# Designing a minibinder against RraB

Target, the ribonuclease E inhibitor RraB from an unclassified Amnibacterium: MAVPIEETLPEPERGAAPADWVAENLAELEEMNGDTAESVAGDATGAVRIEFAFAAQDQDIADELAEYLETEGDYEVDVRSPETEVDEWSVHGTTPEVTVTAAGLDDWVRTMLIAGWAHGRSRLDGWSALFD

Starting binder, 93 residues: KRYIIKSVIIEIEDLSDNVDPNDRLRLNIELREDGKLKFSYNRRFRLVPRREEIIDYYMEEDDIIFLKVKLKKKSDKPIKVRINLTLRLEEVN

Modelled complex:
């Protein structure tokens, strides 16, 4: 049985990310996702997997965040080098099969933002939904 | 027929010379079958001249792809960019 998305990663124990930073990033991500989050939360018929991406400042930070996500969240995670000199290292991951409510997704995104901050101030750049 | 959406190639040309290093492109791709969401891709990233984002998701011939692009800029200077999005598809069956 799929688990609630908000239960896939415990909140990091490192110091809390600045509240204003979290709020600003959450609002932007919510604006980007529009009615996708509503569609995902309303689909009771199937498991969904969520893909996500972080931008990290360097390889050491990306590797640290990836290890954390793999260890604590049991996510499938891949570290990718920048494609150009002006691009960033990235950490891509996929959740296991999950169930999603609007509140749970909100909690999960907040947790991911805080996790990124706790690991080299990495920025959550987005999430994608994959229905089977 | 089925296809695989292998990747999306995003190419950006700064026509204004006003793009700031902190500007971000917001990209959303949705795949829907009769209005029902099957796949959603959401990313914000720096404006680089070319980026390829791996998708690797199946689509049916009758599915509808929706693309939304939004530029988040930091300054009040007018910005003019040309954005080209190319979906790389591979036919299956």
């Amino acid at each position: 049985m799929a688990v609630p998305i908000e239960e896939t990663l415990p909140e990091p124990e490192r110091g809390a990310a600045p509240a204003d930073w979290v709020a600003e990033n959450l609002a932007e991500l919510e604006e980007m996702n529009g009615d996708t989050a509503e569609s995902v939360a309303g689909d009771a018929t199937g498991a969904v997997r969520i893909e996500f991406a972080f931008a990290a400042q360097d390889q050491d930070i990306a590797d640290e965040l990836a290890e954390y996500l793999e260890t604590e969240g049991d996510y499938e995670v891949d570290v990718r080098s920048p494609e150009t000199e002006v691009d960033e290292w990235s950490v891509h991951g996929t959740t296991p099969e999950v169930t999603v409510t609007a509140a749970g997704l909100d909690d999960w995104v907040r947790t991911m933002l805080i996790a990124g901050w706790a690991h080299g101030r990495s920025r959550l750049d987005g999430w994608s939904a994959l229905f089977d | 027929k089925r296809y695989i959406i292998k990747s999306v190639i995003i190419e950006i040309e700064d026509l204004s010379d006003n793009v700031d290093p902190n500007d971000r492109l917001r990209l959303n791709i949705e795949l829907r079958e009769d209005g029902k969401l099957k796949f959603s891709y959401n990313r914000r990233f720096r404006l680089v001249p070319r980026r390829e984002e791996i998708i690797d998701y199946y689509m049916e011939e009758d599915d509808i792809i929706f693309l939304k692009v939004k530029l988040k800029k930091k300054s009040d200077k007018p910005i003019k960019v040309r954005i080209n999005l190319t979906l790389r598809l591979e036919e299956v069956n």

## The site

The binder's third strand pairs with a target strand running from D125 to F131. On one side lies the target's helical stretch around E28, M32, T36 and D43; toward one end lies its acidic loop, E83 to E88.

All structures and binding changes here are computed, not measured in a laboratory. Mutations are always in the binder, and each mutant is compared with the working design, the best so far.

## The central strand and its neighbors

What happens with E30R and I55V?

Prediction: The modelled interface deteriorates sharply, leaving no reliable pose. In strand 2, binder E30 hydrogen-bonds to target T36, while the loop residue I55 has no lasting contact. Replacing that short acid with a long base is the likelier cause, though neither mutation is tested alone.

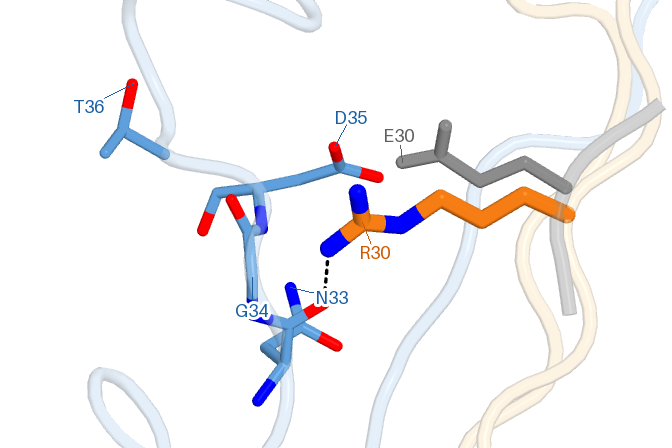
E30R near target N33, D35 and T36, with the old side chain gray, the new one orange and target residues blue. These views use one predicted model apiece and draw its polar contacts as dashes; the discussion ignores those that don't recur across predictions.

How do K38Q and E52L fare?

Prediction: Predicted binding is reduced, and the binder's placement becomes uncertain. Binder K38 and E52 use their backbones to bond to target F131 and E83, respectively. The new residues could do the same, so these contacts do not explain the loss.

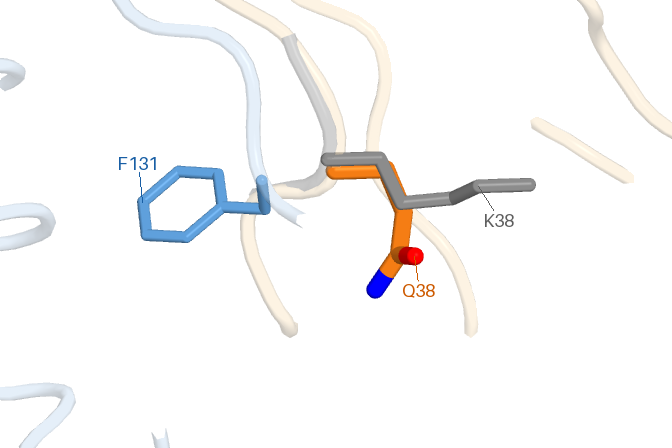
K38Q beside target F131.

What do E30H and K36R do?

Prediction: The pair is predicted to impair binding severely. No dependable complex emerges. Binder K36 only grazes target D43, and arginine keeps its charge, so suspicion again falls on removing the E30 carboxylate that bonds to target T36.

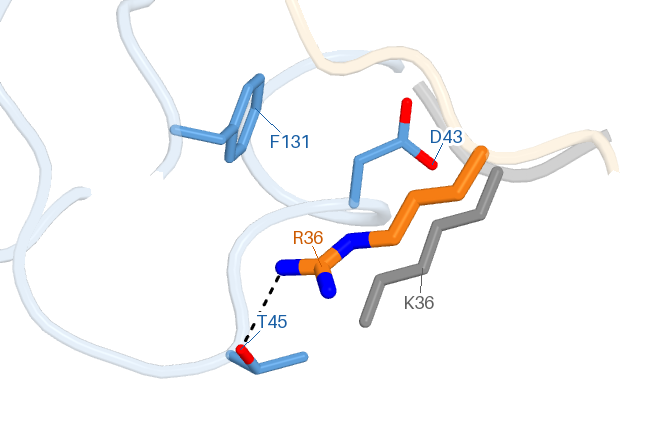
K36R near target D43, T45 and F131.

What follows from Y41A and N42V?

Prediction: Predicted binding is unchanged. Binder A41 packs against target S128, which the tyrosine only brushed. V42 gives up asparagine's hydrogen bond to target N33 but packs against target M32 and W127, keeping the backbone pairing with W127. Nonpolar contact may offset the lost polar one. Neither mutation is kept.

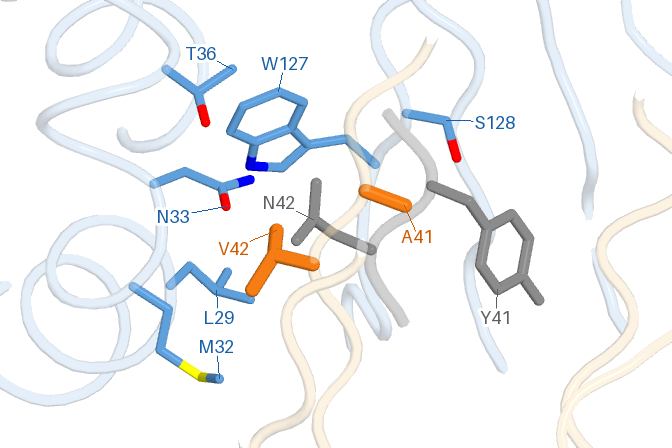
N42V and Y41A near target M32, N33, W127 and S128.

What is the effect of R26N with L37Y?

Prediction: The modelled interface holds about level. In strand 2, binder N26 trades salt bridges with target E28 and E31 for a hydrogen bond to E28. Binder Y37 preserves leucine's packing against target T36, S39 and F131 and adds a hydrogen bond to T36. These exchanges may balance, and the working design stays.

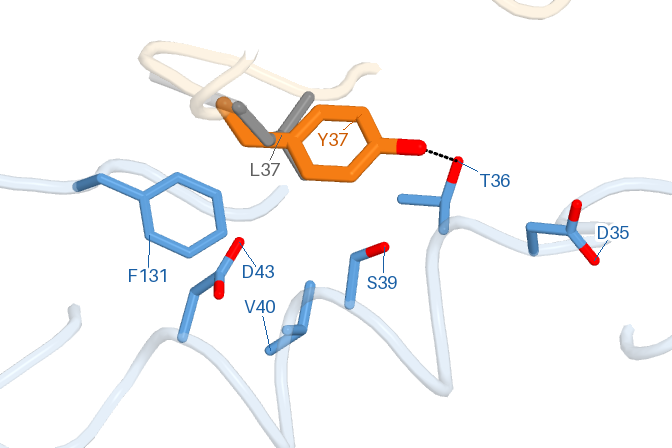
L37Y among target T36, S39, V40 and F131.

## Along the strand to the acidic loop

How does the binder respond to K38I and R44Y?

Prediction: The modelled interface deteriorates, with no trustworthy pose. Binder R44 forms salt bridges with target E28 and D125, which tyrosine cannot replace. That is a plausible cause, but the mutation at K38, whose backbone pairs with target F131, may contribute.

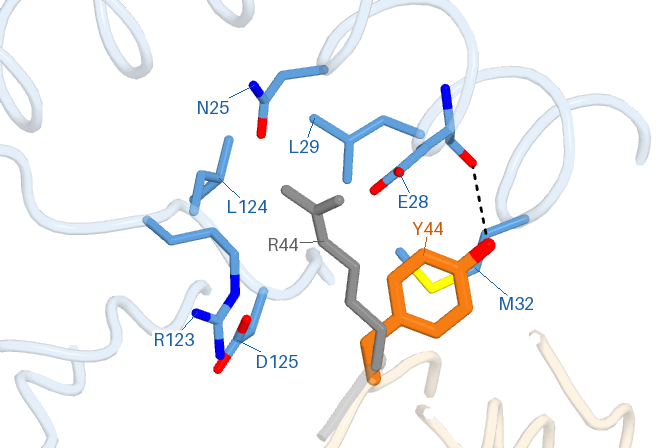
R44Y near target E28, M32, R123 and D125.

What about E30K and R46Y?

Prediction: Predicted binding is greatly reduced, and the model cannot place the binder reliably. Lysine reverses the charge of binder E30 beside target T36, while tyrosine removes binder R46's salt bridge with target E88. This mutant cannot separate the two effects.

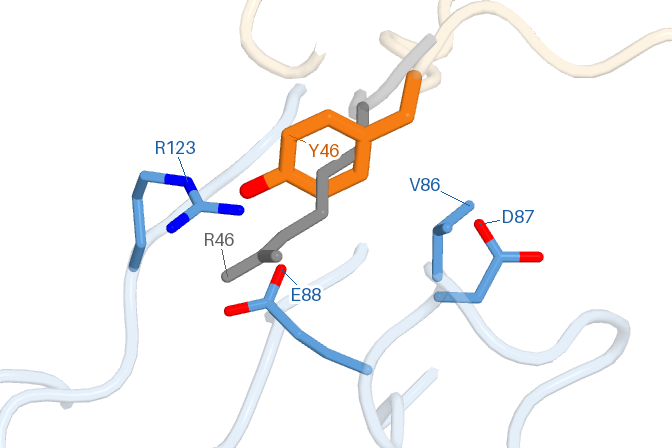
R46Y near target V86, D87, E88 and R123.

What comes of Y41V with R43F?

Prediction: The modelled interface deteriorates badly. No convincing pose remains. Binder R43 packs against target A53 and G126 and hydrogen-bonds to S128; a rigid phenyl ring lacks its flexibility and polar tip. Binder Y41 makes little contact and has already been replaced without loss, making R43F the stronger suspect.

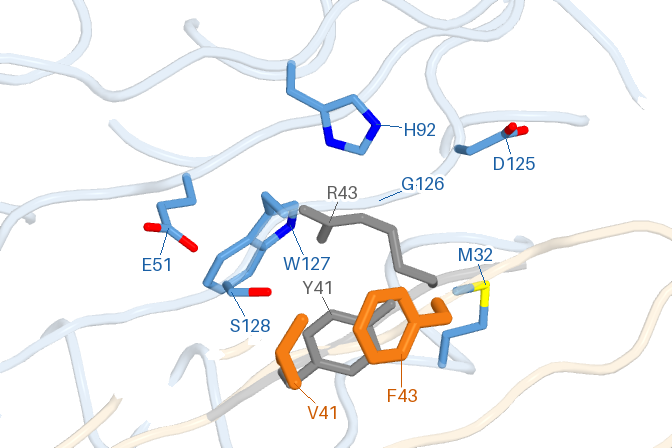
R43F and Y41V laid onto the working design's pose, near target H92, G126 and S128.

How do F39L and R46Y fare?

Prediction: The modelled interface improves greatly, and both mutations enter the working design. Binder L39 packs against target L130, as phenylalanine did. Binder Y46 exchanges the salt bridge to target E88 for a hydrogen bond and spreads its packing across V86, D87 and E88. Nearby, binder V48 gains contact with target T84, and binder R51 a salt bridge with target E83.

A broad ring with a polar tip seems to suit this loop, although F39L may share the credit. R46Y's presence here also points to E30K as the problem in the earlier pairing.

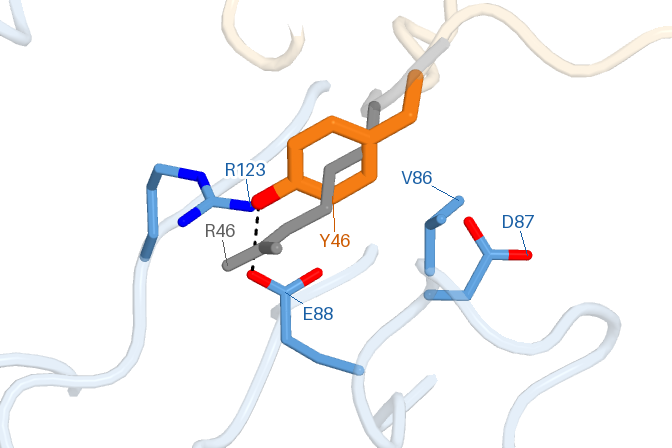
R46Y with target V86, D87, E88 and R123.

## The two faces of the paired strand

What happens with N28S and R43N?

Prediction: Predicted binding is strongly reduced. Binder position 28 has no stable contact before or after. Binder R43 rests against target A53, whereas the shorter asparagine only skims it and its neighbors. Binder N42 also loses a hydrogen bond to the backbone of target W127, suggesting a loosened strand.

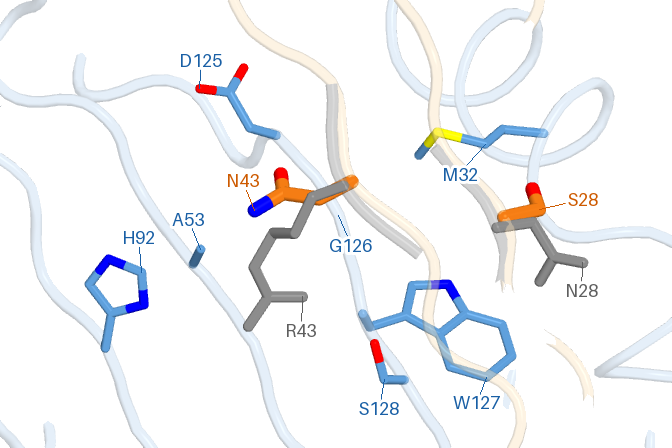
R43N and N28S near target M32, A53, D125 and G126.

What do R26S and N42P do?

Prediction: They are predicted to impair binding heavily, and no reliable pose results. Serine cannot reproduce binder R26's salt bridge with target E31 and offers little packing against M32. Proline lacks a backbone NH and fits poorly within a strand, so it probably disrupts pairing near target W127 and S128.

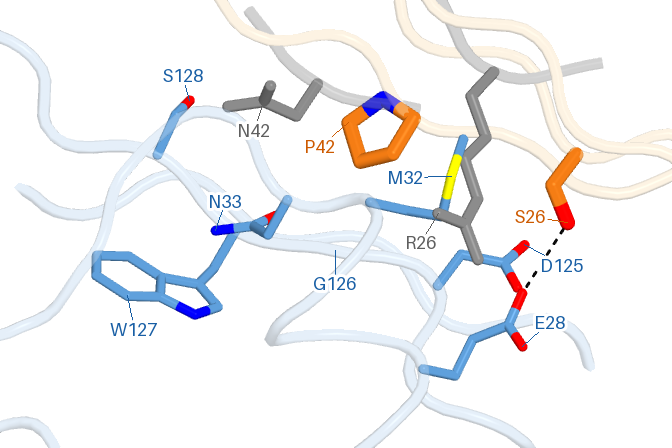
N42P and R26S near target E28, M32, W127 and S128.

How about K38R with N42D?

Prediction: The modelled interface deteriorates markedly. Binder R38 retains the backbone pairing with target F131. Binder D42 still bonds to target T36 and S128 but loses its contacts with N33 and W127, and binder S40 lets go of target T36. An added negative charge may sit poorly against this acidic target.

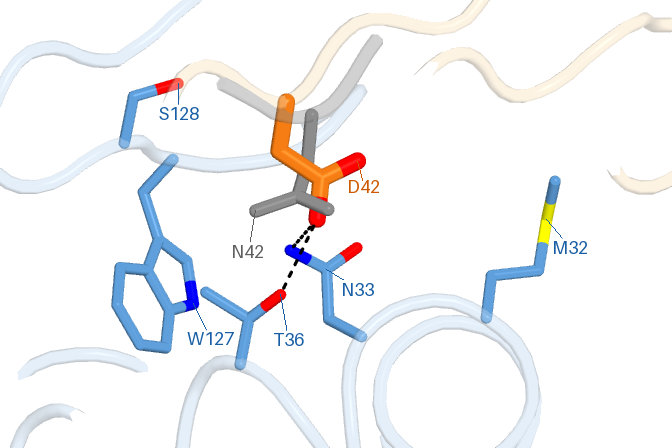
N42D near target N33, T36, W127 and S128.

What is the effect of R24K and S40M?

Prediction: Predicted binding is improved, and both mutations are carried forward. Binder R24 lay close to the like-charged target R123; K24 makes no persistent contact, which may ease repulsion. Binder M40 gives up serine's hydrogen bond to target T36 but packs against both T36 and W127, still pairing with the backbone of A129. Its flexible, nonpolar chain plausibly fills the space between helix and strand.

Binder R26 also moves its salt bridge from target E31 to E28 and gains contacts with L29 and D125. The two mutations' contributions cannot be separated.

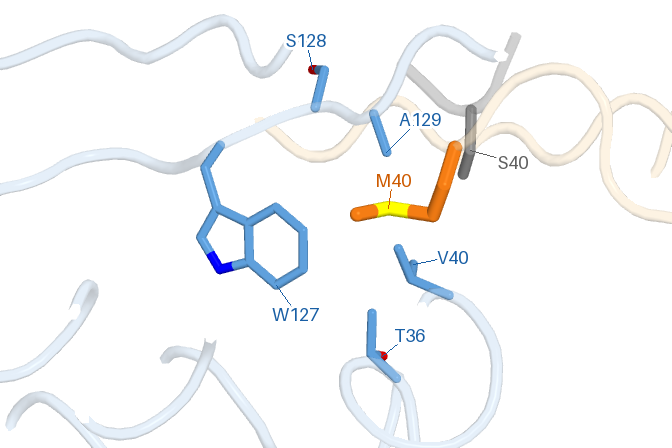
S40M among target T36, V40, W127 and A129.

What follows from R32S and R43H?

Prediction: Predicted binding is reduced by a wide margin. In strand 2, binder S32 loses arginine's salt bridge with target D43. Binder H43 packs against target G126 and W127 instead of A53 and D125. Either change could matter, but this is another replacement of binder R43 that accompanies a large loss.

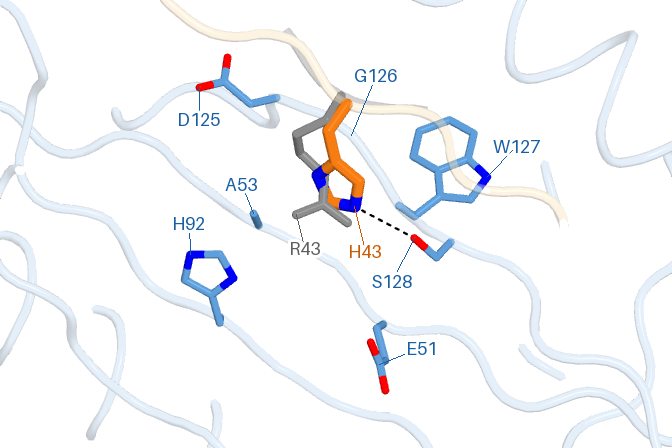
R43H near target A53, D125, G126 and W127.

How do L37R and N42V fare?

Prediction: The modelled interface deteriorates steeply. Binder R37 gains a salt bridge with target D43 and a hydrogen bond to S39, but loses leucine's packing against V40, while binder R32 loses its own bridge to D43. Binder V42 again contacts target M32 and W127. Since N42V appeared harmless in an earlier background, the charge at position 37 is the likelier problem.

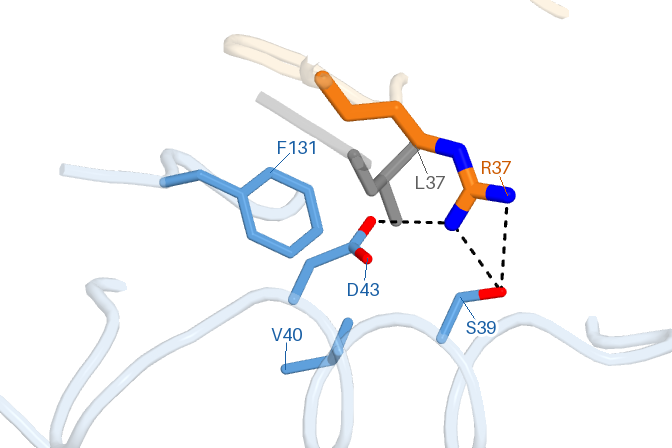
L37R near target S39, V40, D43 and F131.

## The flanks of the interface

What comes of Y46L with K70Q?

Prediction: Predicted binding is essentially unchanged, although the pose shifts. Binder L46 loses tyrosine's contacts with the acidic loop and only grazes target R123. In strand 6, binder Q70 loses lysine's salt bridge with target E31. New bridges, from binder K24 to target E28 and binder R26 to target E31 and D35, may compensate. The working design is retained.

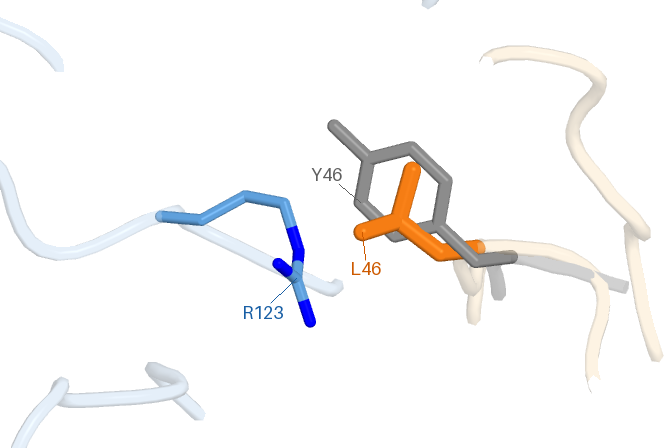
Y46L near target R123, with the old binder laid onto the new pose.

What do Y41Q and R51N do?

Prediction: The pair is predicted to impair binding greatly, leaving the placement unresolved. In strand 4, binder R51 bridges to target E83 and D87, which short, neutral asparagine cannot do. That seems more important than losing binder Y41's glancing contact with target S128, though an effect of Y41Q remains possible.

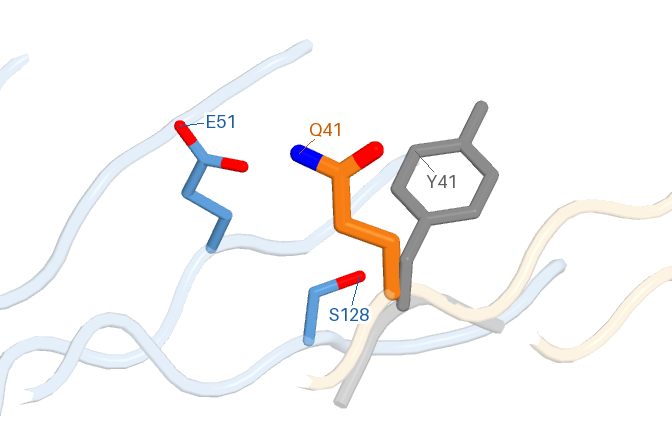
Y41Q near target E51 and S128.

What happens with R26K and L39E?

Prediction: Predicted binding is sharply reduced, without a credible pose. Lysine keeps binder R26's charge but may not reproduce its simultaneous contacts with target E28, L29, M32 and D125. Binder L39 lies lightly against target A129, L130 and F131, a nonpolar patch where glutamate's charge is probably unwelcome.

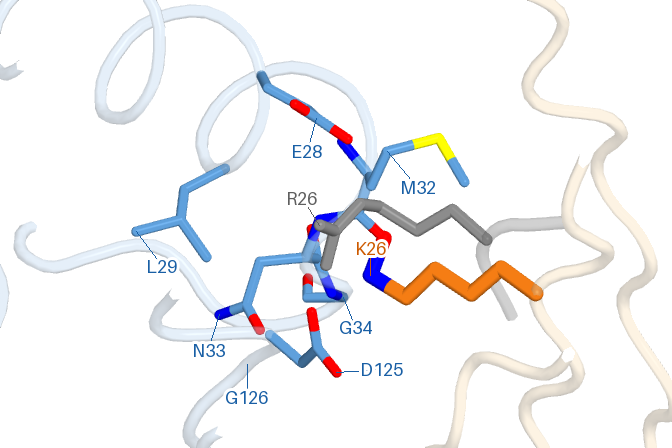
R26K near target E28, L29, M32 and D125.

## What this target wants

The best design carries R24K, F39L, S40M and R46Y. Its modelled interface is confident and greatly improved over the start.

Final sequence: KRYIIKSVIIEIEDLSDNVDPNDKLRLNIELREDGKLKLMYNRRFYLVPRREEIIDYYMEEDDIIFLKVKLKKKSDKPIKVRINLTLRLEEVN

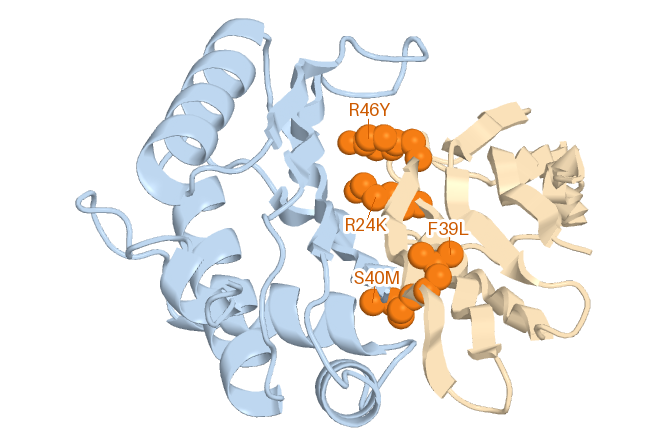
The final complex, with the target pale blue, the binder pale orange and side chains that differ from the start as orange spheres.

The predictions favor an unbroken binder strand, with positions 38, 40, 42 and 44 making backbone bonds to the target's D125 to F131 stretch. Along it, they favor hydrophobic side chains at 37 and 39, near target V40, L130 and F131, and methionine at 40, against target T36 and W127. Tyrosine at 46 fits the acidic loop, though a shifted pose can do without it.

Around this strand, the favored design sets arginines against target acids: R26 and R44 at E28, R44 also at D125, R32 at D43, and R51 at E83 and D87. Binder R43 appears useful for its reach to target A53. Positive charge is not welcome everywhere, however: every mutant replacing binder E30 with arginine, histidine or lysine fares far worse.

The predictions argue against replacing binder E30, K38 or R43, putting charge at 37 or 39, or placing proline or aspartate at 42. Because every mutant carries two mutations, these preferences for single positions remain inferences.